Changing a minibinder against a Microcoleus methyl-accepting transducer protein

The surface this binder covers is a largely hydrophobic strip along two helical stretches of the target, with a short loop between them and several glutamates and glutamines among the nonpolar side chains. The target is a methyl-accepting transducer domain-containing protein from Microcoleus sp. FACHB-68, and the binder has 65 residues. Every structure here is predicted, and every binding outcome is computed from those structures rather than measured.

Target sequence: MLPDAAGAQQALIWAQEGSKAVAQTLEGMSTLQEKVTALTVQILLLNEQMNLIGNSSSLVSELAGQTNMLTLNAAVEAVRAGDQGKGFAVVAGEIRKLATQSKQSAQKINALIQDIQITINSKIKLTDNSARTVFFTQPCFAIQPASVNLSG

Starting binder: SAVEKMKKLVEEFKKAKTPEERDKLFDEMAKALKNIDPYKEDPIEVLKPAIEFIEAFLEALKKDQ

The predicted pose of the binder on its target:
Amino acid sequence: MLPDAAGAQQALIWAQEGSKAVAQTLEGMSTLQEKVTALTVQILLLNEQMNLIGNSSSLVSELAGQTNMLTLNAAVEAVRAGDQGKGFAVVAGEIRKLATQSKQSAQKINALIQDIQITINSKIKLTDNSARTVFFTQPCFAIQPASVNLSG
Amino acid sequence: SAVEKMKKLVEEFKKAKTPEERDKLFDEMAKALKNIDPYKEDPIEVLKPAIEFIEAFLEALKKDQ
């Protein structure tokens, strides 16, 4: 059957609408790839921030240990000093309390950092899987795999 | 703030020469430490002047010998 002029025009309209829908889908997939890549970068930056907080928390724990040791030494010397060291015991008690509380806070922070880093590693894996899903579902339209680069 | 008061007390303790001055500063430092909330203050900023105060005390004991 040969299409008449009206049937040929309708077929062209449907072909043009189909072509536009495919183009819009490809653009949407490209935008999704960009958003997934941006999320991956943000997740990696978050992991770096967690490492920095971990370093600060370790410093607090170290300083608290040093403080406790110095306070003990000073308390011994205060006993030996008699009247000159008599009032130090009150200050020593308060300093040791502060150091103990600071160390406990650092331990809680370290535990939270470990939990957050487990979550971050899980999100990196999910983001990598999402990027592979978008890349894997893209048609072979000369979009190179290197445009979806998770290695940085 | 309590951290700034601790820093001032460290410097005052380095200048103190009599046991009476030092006893006053012990009491003032203990009071300042009691006013610190370790969950609101940066622990590094609190622990450093505490260490400095202990070191100033140990230094004072050496010089009095």
């Amino acid at each position: 059957m040969l299409p008449d002029a009206a049937g040929a025009q309708q077929a062209l309209i449907w072909a043009q609408e189909g072509s536009k829908a495919v183009a819009q889908t490809l653009e949407g997939m490209s935008t999704l790839q960009e958003k997934v890549t941006a999320l991956t970068v943000q997740i990696l930056l978050l992991n770096e921030q967690m490492n920095l907080i971990g370093n600060s928390s370790s410093l607090v724990s170290e300083l608290a240990g040093q403080t406790n040791m110095l306070t003990l030494n000073a308390a011994v010397e205060a006993v030996r000093a008699g009247d000159q060291g008599k009032g130090f015991a009150v200050v020593a008690g308060e300093i040791r309390k502060l150091a103990t509380q600071s160390k406990q806070s650092a331990q809680k922070i370290n535990a939270l950092i470990q939990d957050i880093q487990i979550t971050i590693n899980s999100k990196i894996k999910l983001t990598d899987n999402s990027a592979r899903t978008v890349f894997f579902t893209q048609p072979c339209f000369a979009i190179q795999p290197a445009s979806v680069n998770l290695s940085g | 703030s309590a951290v700034e008061k601790m820093k001032k007390l460290v410097e005052e303790f380095k200048k103190a020469k009599t046991p009476e001055e030092r006893d006053k500063l012990f009491d003032e430092m203990a009071k300042a430490l009691k006013n610190i909330d370790p969950y609101k203050e940066d622990p590094i900023e609190v622990l450093k002047p505490a260490i400095e105060f202990i070191e100033a005390f140990l230094e004072a004991l050496k010089k009095d010998q």

The binder's third helix, from P43 to L61, runs along the strip from target V60 to A81 and Q84. Its second helix covers target G87, F88, V90, V91, E94 and I95. Each mutant is built on the working design, the best so far, and compared with it. All changes are in the binder.

The first mutant is D23→E/E55→S/L58→F. Binder L58 rests on target A74 and E77, while D23 and E55 only graze target G87 and L70, respectively. With these changes, predicted affinity falls sharply. The mutant cannot be placed reliably on the target, so its contacts are unknown. Phenylalanine may be too bulky for the site at target A74, but its effect cannot be separated from the others.

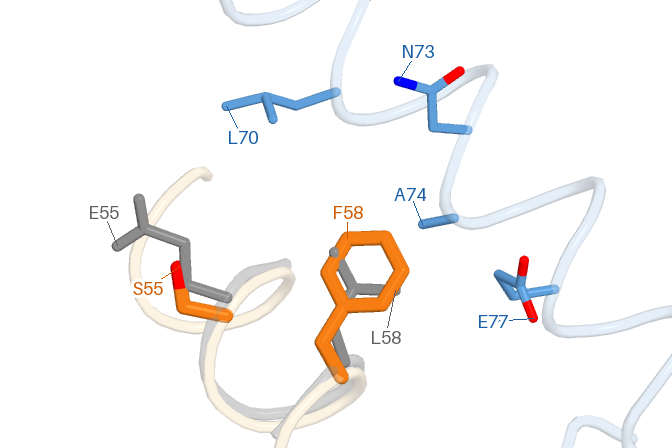
L58→F and E55→S beside target L70, N73, A74 and E77, with old side chains gray, new ones orange and target residues blue. The close-ups each come from a single predicted structure, whose polar contacts are dashed; a bond that most other predictions lack is treated as absent in the text.

In F26→I/I36→V/D64→L, the original F26 lies against target G87, F88 and V91, while I36 and D64 skim target L98 and Q84. Following the changes, the modelled complex is far less stable. V36 and L64 settle onto those same neighbours, but I26 hardly reaches its patch, and binder A30 leaves target V90 and V91. A loosened second helix plausibly outweighs the gains elsewhere.

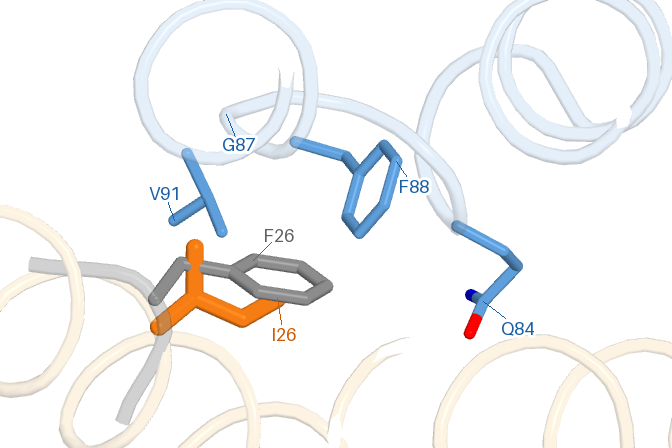
F26→I with target Q84, G87, F88 and V91.

Next comes I36→D/Y39→I/L47→F. Binder L47 nestles among target L63, A64, T67, L98 and A99; in the binder's loop, I36 brushes target L98, and Y39 brushes S105 and K108. This mutant is expected to leave the binder less able to bind. F47 adds target S102 and I39 reaches L98, but D36 has no lasting partner, and binder I44, A50 and I51 each lose some packing. The larger ring may wedge the third helix away.

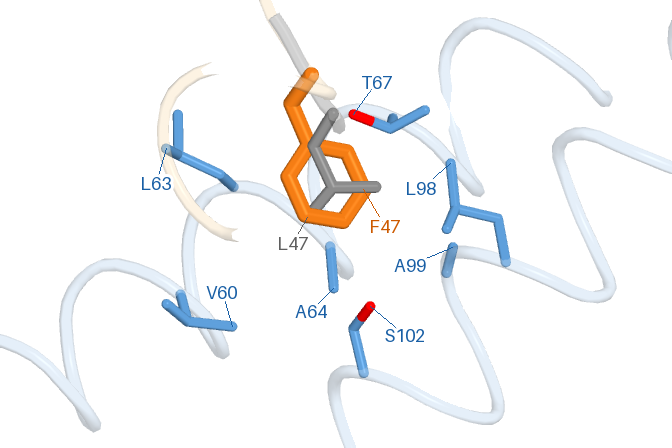
L47→F among target L63, A64, T67, L98, A99 and S102.

K34→E/F53→M/E55→Q alters a lysine lying on target E94, a ring on target V91 and a glutamate at the edge of target L70. Under these changes, computed binding is worse. M53 shifts to target I95, Q55 makes no steady contact, and E34 puts a negative charge beside target E94. Repulsion is a likely contributor, though losing the ring could also matter.

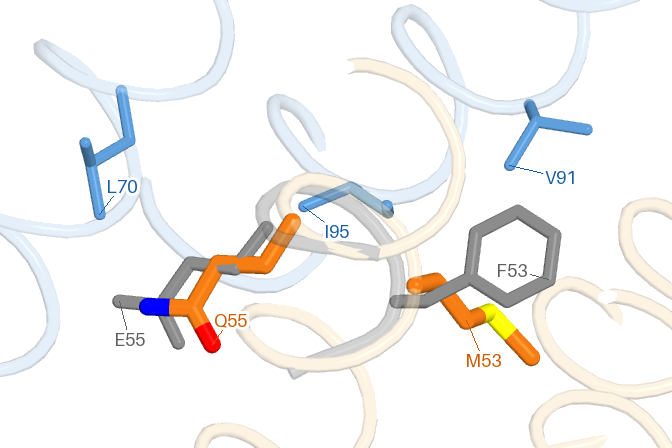
F53→M and E55→Q near target L70, V91 and I95.

L61→I reshapes a leucine that touches target E77, A81 and Q84. Predicted binding by this mutant resembles that of the working design, and the change is not kept. I61 holds only target A81, which suggests that the leucine's packing on the polar neighbours adds little.

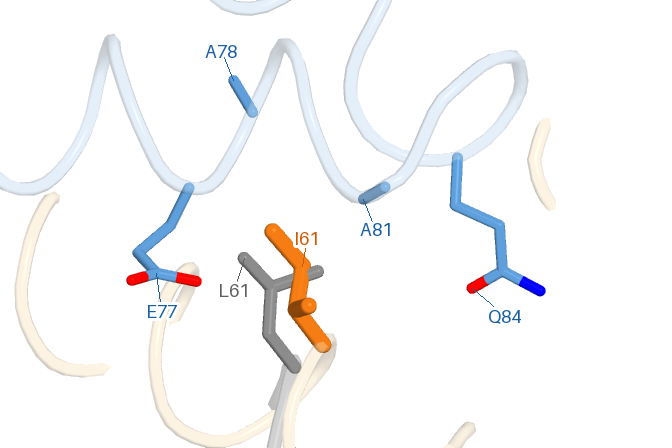
L61→I beside target E77, A78, A81 and Q84.

F57→Y adds a hydroxyl to a ring seated among target A74, A78, G85 and F88. With this change, affinity is expected to drop steeply. No trustworthy bound arrangement emerges. The likely reason is that this snug, nonpolar site has neither room nor a hydrogen-bond partner for the hydroxyl.

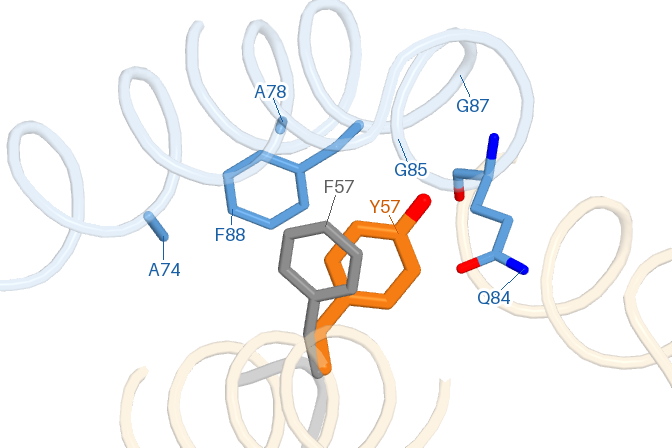
F57→Y, laid onto the earlier design's pose, with target A74, A78, G85 and F88.

In A30→T/V46→I/L47→V, binder A30 starts on target V90 and V91, V46 on target L98, and L47 between both target helices. The complex that follows is predicted to be less stable. T30 keeps only target V90, I46 stays on L98, and V47 reaches only L63. Valine is probably too short to bridge the helices, although the threonine may share the cost.

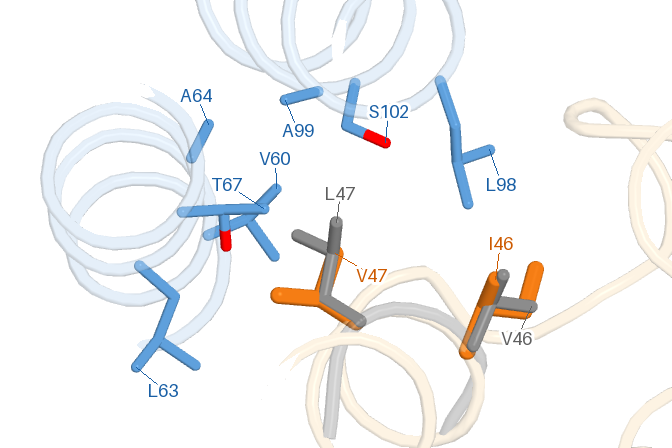
L47→V and V46→I with target L63, A64, T67, L98 and A99.

F26→K/I44→M/L47→A replaces the ring on target G87, F88 and V91, the isoleucine on target L59, V60 and L63, and the bridging leucine. The binder is modelled as far less able to bind. Its position is too uncertain to read contacts from. A charge on a nonpolar patch and a cavity left by alanine could each do harm.

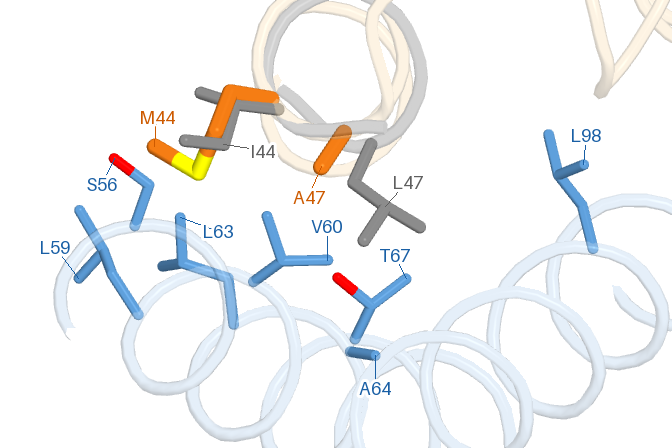
L47→A and I44→M near target L59, V60, L63, T67 and L98.

I44→L alone changes the residue covering target L59, V60 and L63. Under this change, predicted binding is essentially unaffected, and I44 stays. Leucine retains target L59 and V60 but releases L63, so this end of the interface seems to allow some variation in hydrophobic shape.

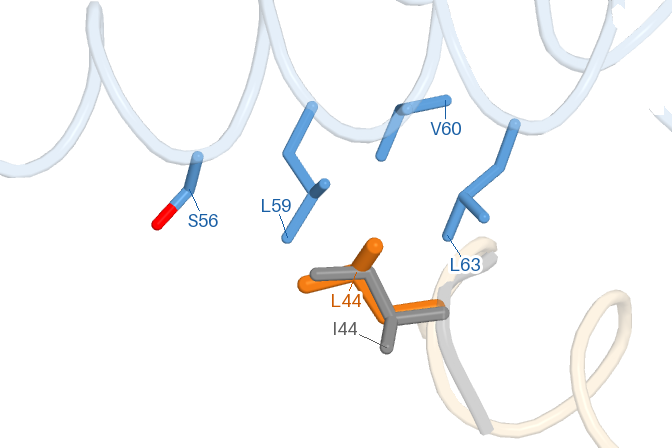
I44→L beside target S56, L59, V60 and L63.

K34→R exchanges the lysine lying against target E94 for another positive residue. Computed binding by this mutant surpasses that of the working design, and R34 is carried forward. Arginine still leans on target E94 and now forms a salt bridge with it, while binder A30 slips off target V90. Its longer reach and broad guanidinium group probably meet the carboxylate more readily than lysine's amine does.

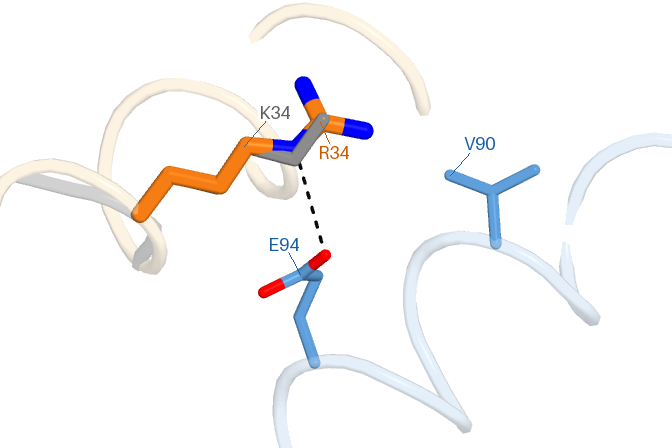
K34→R with target V90 and E94.

On the R34 design, L61→Y puts an aromatic ring where leucine meets target E77, A81 and Q84. With this change, affinity is predicted to decrease. Y61 lies along target E77, R80 and A81 and hydrogen-bonds to the backbone of R80 and A81. Binder F53 gains target F88, but F57 loses target G85. The tyrosine may unseat the neighbouring F57 at a cost that its hydrogen bonds do not repay.

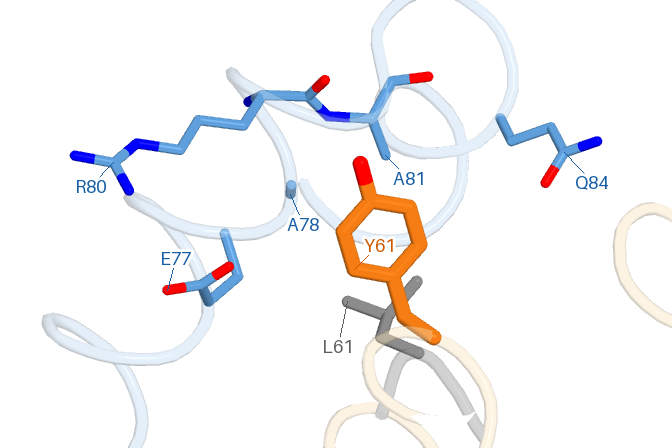
L61→Y among target E77, R80, A81 and Q84.

In P19→F/Y39→F/I54→M, binder I54 sits on target L70, T71 and I95, P19 just reaches target Q84, and Y39 has no regular partner. Following the changes, the modelled complex is much less stable. F19 meets target D83 and Q84, F39 stays free, and M54 keeps the isoleucine's neighbours while adding target F88. These contacts do not explain the loss.

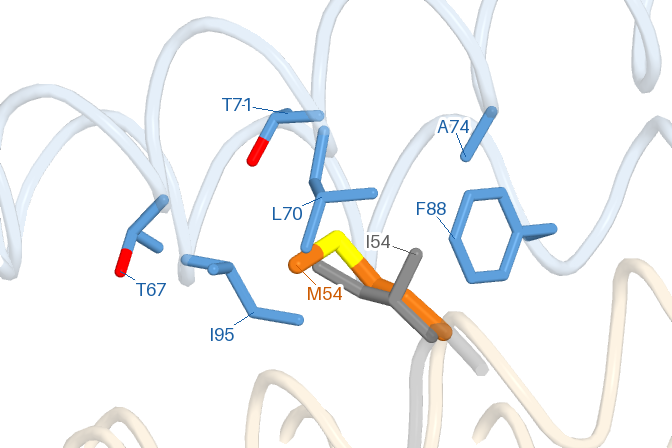
I54→M with target L70, T71, F88 and I95.

P19→K/F26→L/I51→M changes the proline near target Q84, the ring on target G87, F88 and V91, and an isoleucine on target L63, T67 and L70. This mutant is expected to leave the binder better able to bind, and it becomes the working design. K19 lies against target D83 and Q84, L26 preserves the ring's contacts, and M51 extends to target Q66, though binder M29 leaves target V91. Lysine may suit the acidic D83, and flexible methionine may spread better along the helix, but no single change can be credited.

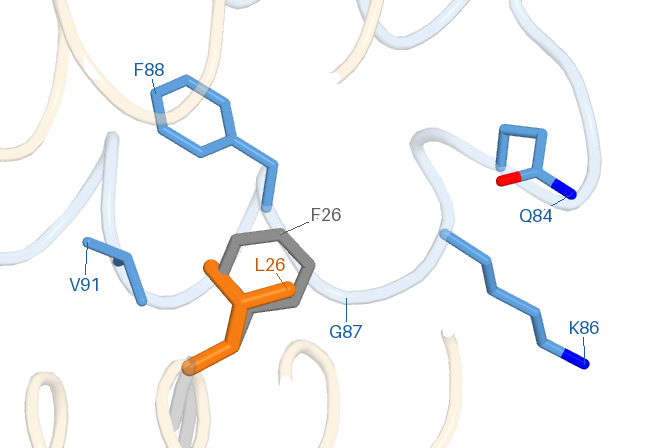
F26→L beside target G87, F88 and V91.

D23→L removes a charge that only glances off target K86. Under this change, modelled binding is about the same, so D23 remains. Binder L23 meets target D83 and Q84, R22 and L26 also reach Q84, and M29 regains target V91. Meanwhile binder F57 loses target G85 and L61 loses target Q84, so gains and losses may cancel.

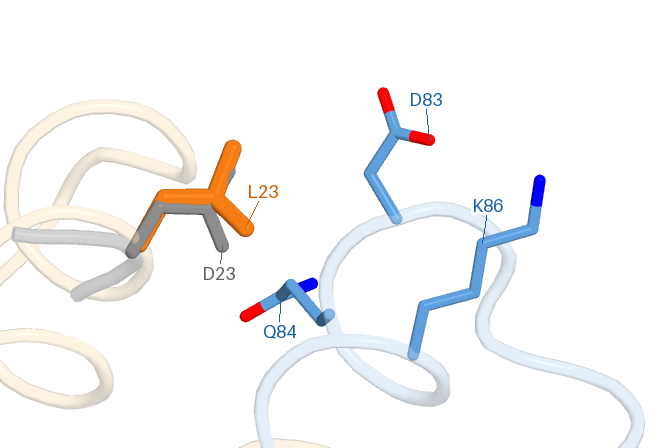
D23→L near target D83, Q84 and K86.

L61→I returns on the current working design, where the leucine still touches target E77, A81 and Q84. Predicted binding again resembles that of the working design, and L61 is retained. As before, isoleucine keeps only target A81, supporting the idea that the other contacts are dispensable.

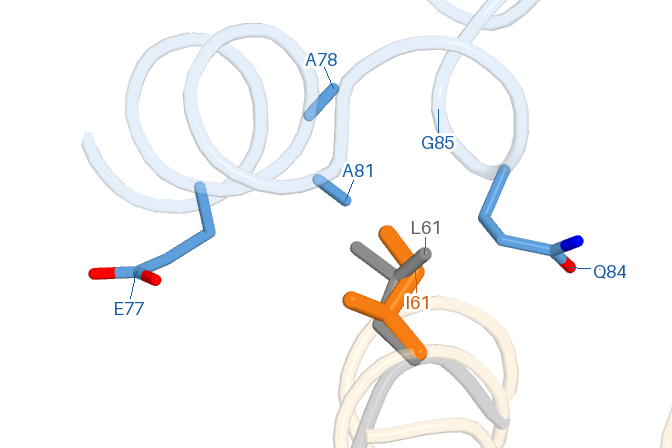
L61→I with target E77, A78, A81 and Q84.

A32→V/I36→Y/M51→I involves an alanine with no consistent target contact, a loop isoleucine now resting on target L98, and the methionine across target L63, Q66, T67 and L70. With these changes, computed affinity decreases greatly, and no dependable placement is found. Earlier working designs accommodate I51, so suspicion falls more on the bulky Y36 or on V32, a poorer helix former than alanine, though neither is tested alone.

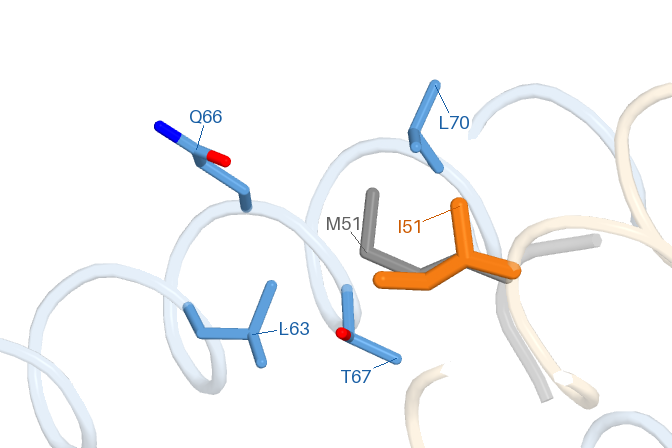
M51→I beside target L63, Q66, T67 and L70.

E45→G removes a third-helix side chain that has no steady contact with the target. Following this change, the complex is predicted to be about equally stable, and E45 stays. Glycine makes no lasting contact either, and any added flexibility appears tolerable this near the start of the helix.

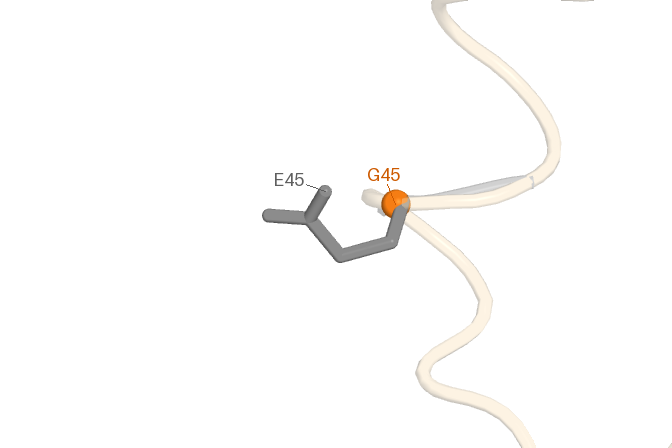
E45→G, with no target residue close enough to draw.

The best design overall carries P19→K/F26→L/K34→R/I51→M and is predicted to bind better than the start, with a confidently modelled interface.

Final sequence: SAVEKMKKLVEEFKKAKTKEERDKLLDEMAKALRNIDPYKEDPIEVLKPAMEFIEAFLEALKKDQ

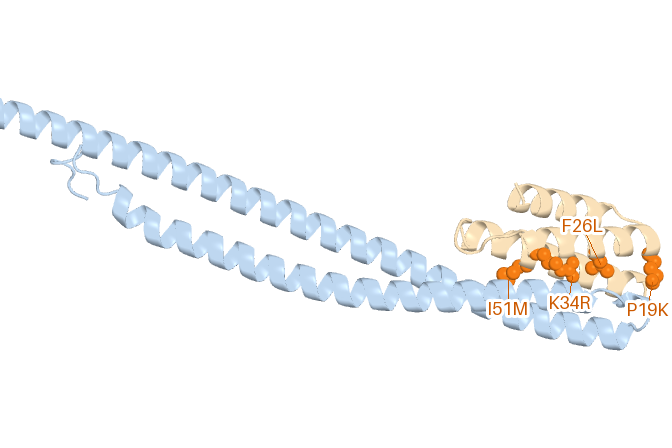
The whole final complex, with the target pale blue, the binder pale orange and side chains that differ from the start as orange spheres.

The predictions favor a continuous hydrophobic face on the binder's third helix. That means isoleucine or leucine at 44 against target L59 and V60, leucine at 47 between the target helices, and phenylalanine at 57 against target A78, G85 and F88. Position 61 takes leucine or isoleucine on target A81. Binder M51, F53, I54 and L58 complete the face, although none is tested in isolation.

On the second helix, the clearest preference is arginine at 34, paired with target E94. Leucine or phenylalanine at 26 covers target G87, F88 and V91, and lysine at 19, beside target D83 and Q84, belongs to a favored combination.

The predictions argue most directly against tyrosine at binder position 57 and, less strongly, at 61. Evidence from combined changes also cautions against a negative charge at 34, isoleucine or lysine at 26, and side chains larger or smaller than leucine at 47. Added contacts alone do not reliably improve predicted binding; this surface appears to favor nonpolar side chains of fitting size, with a complementary charge alongside.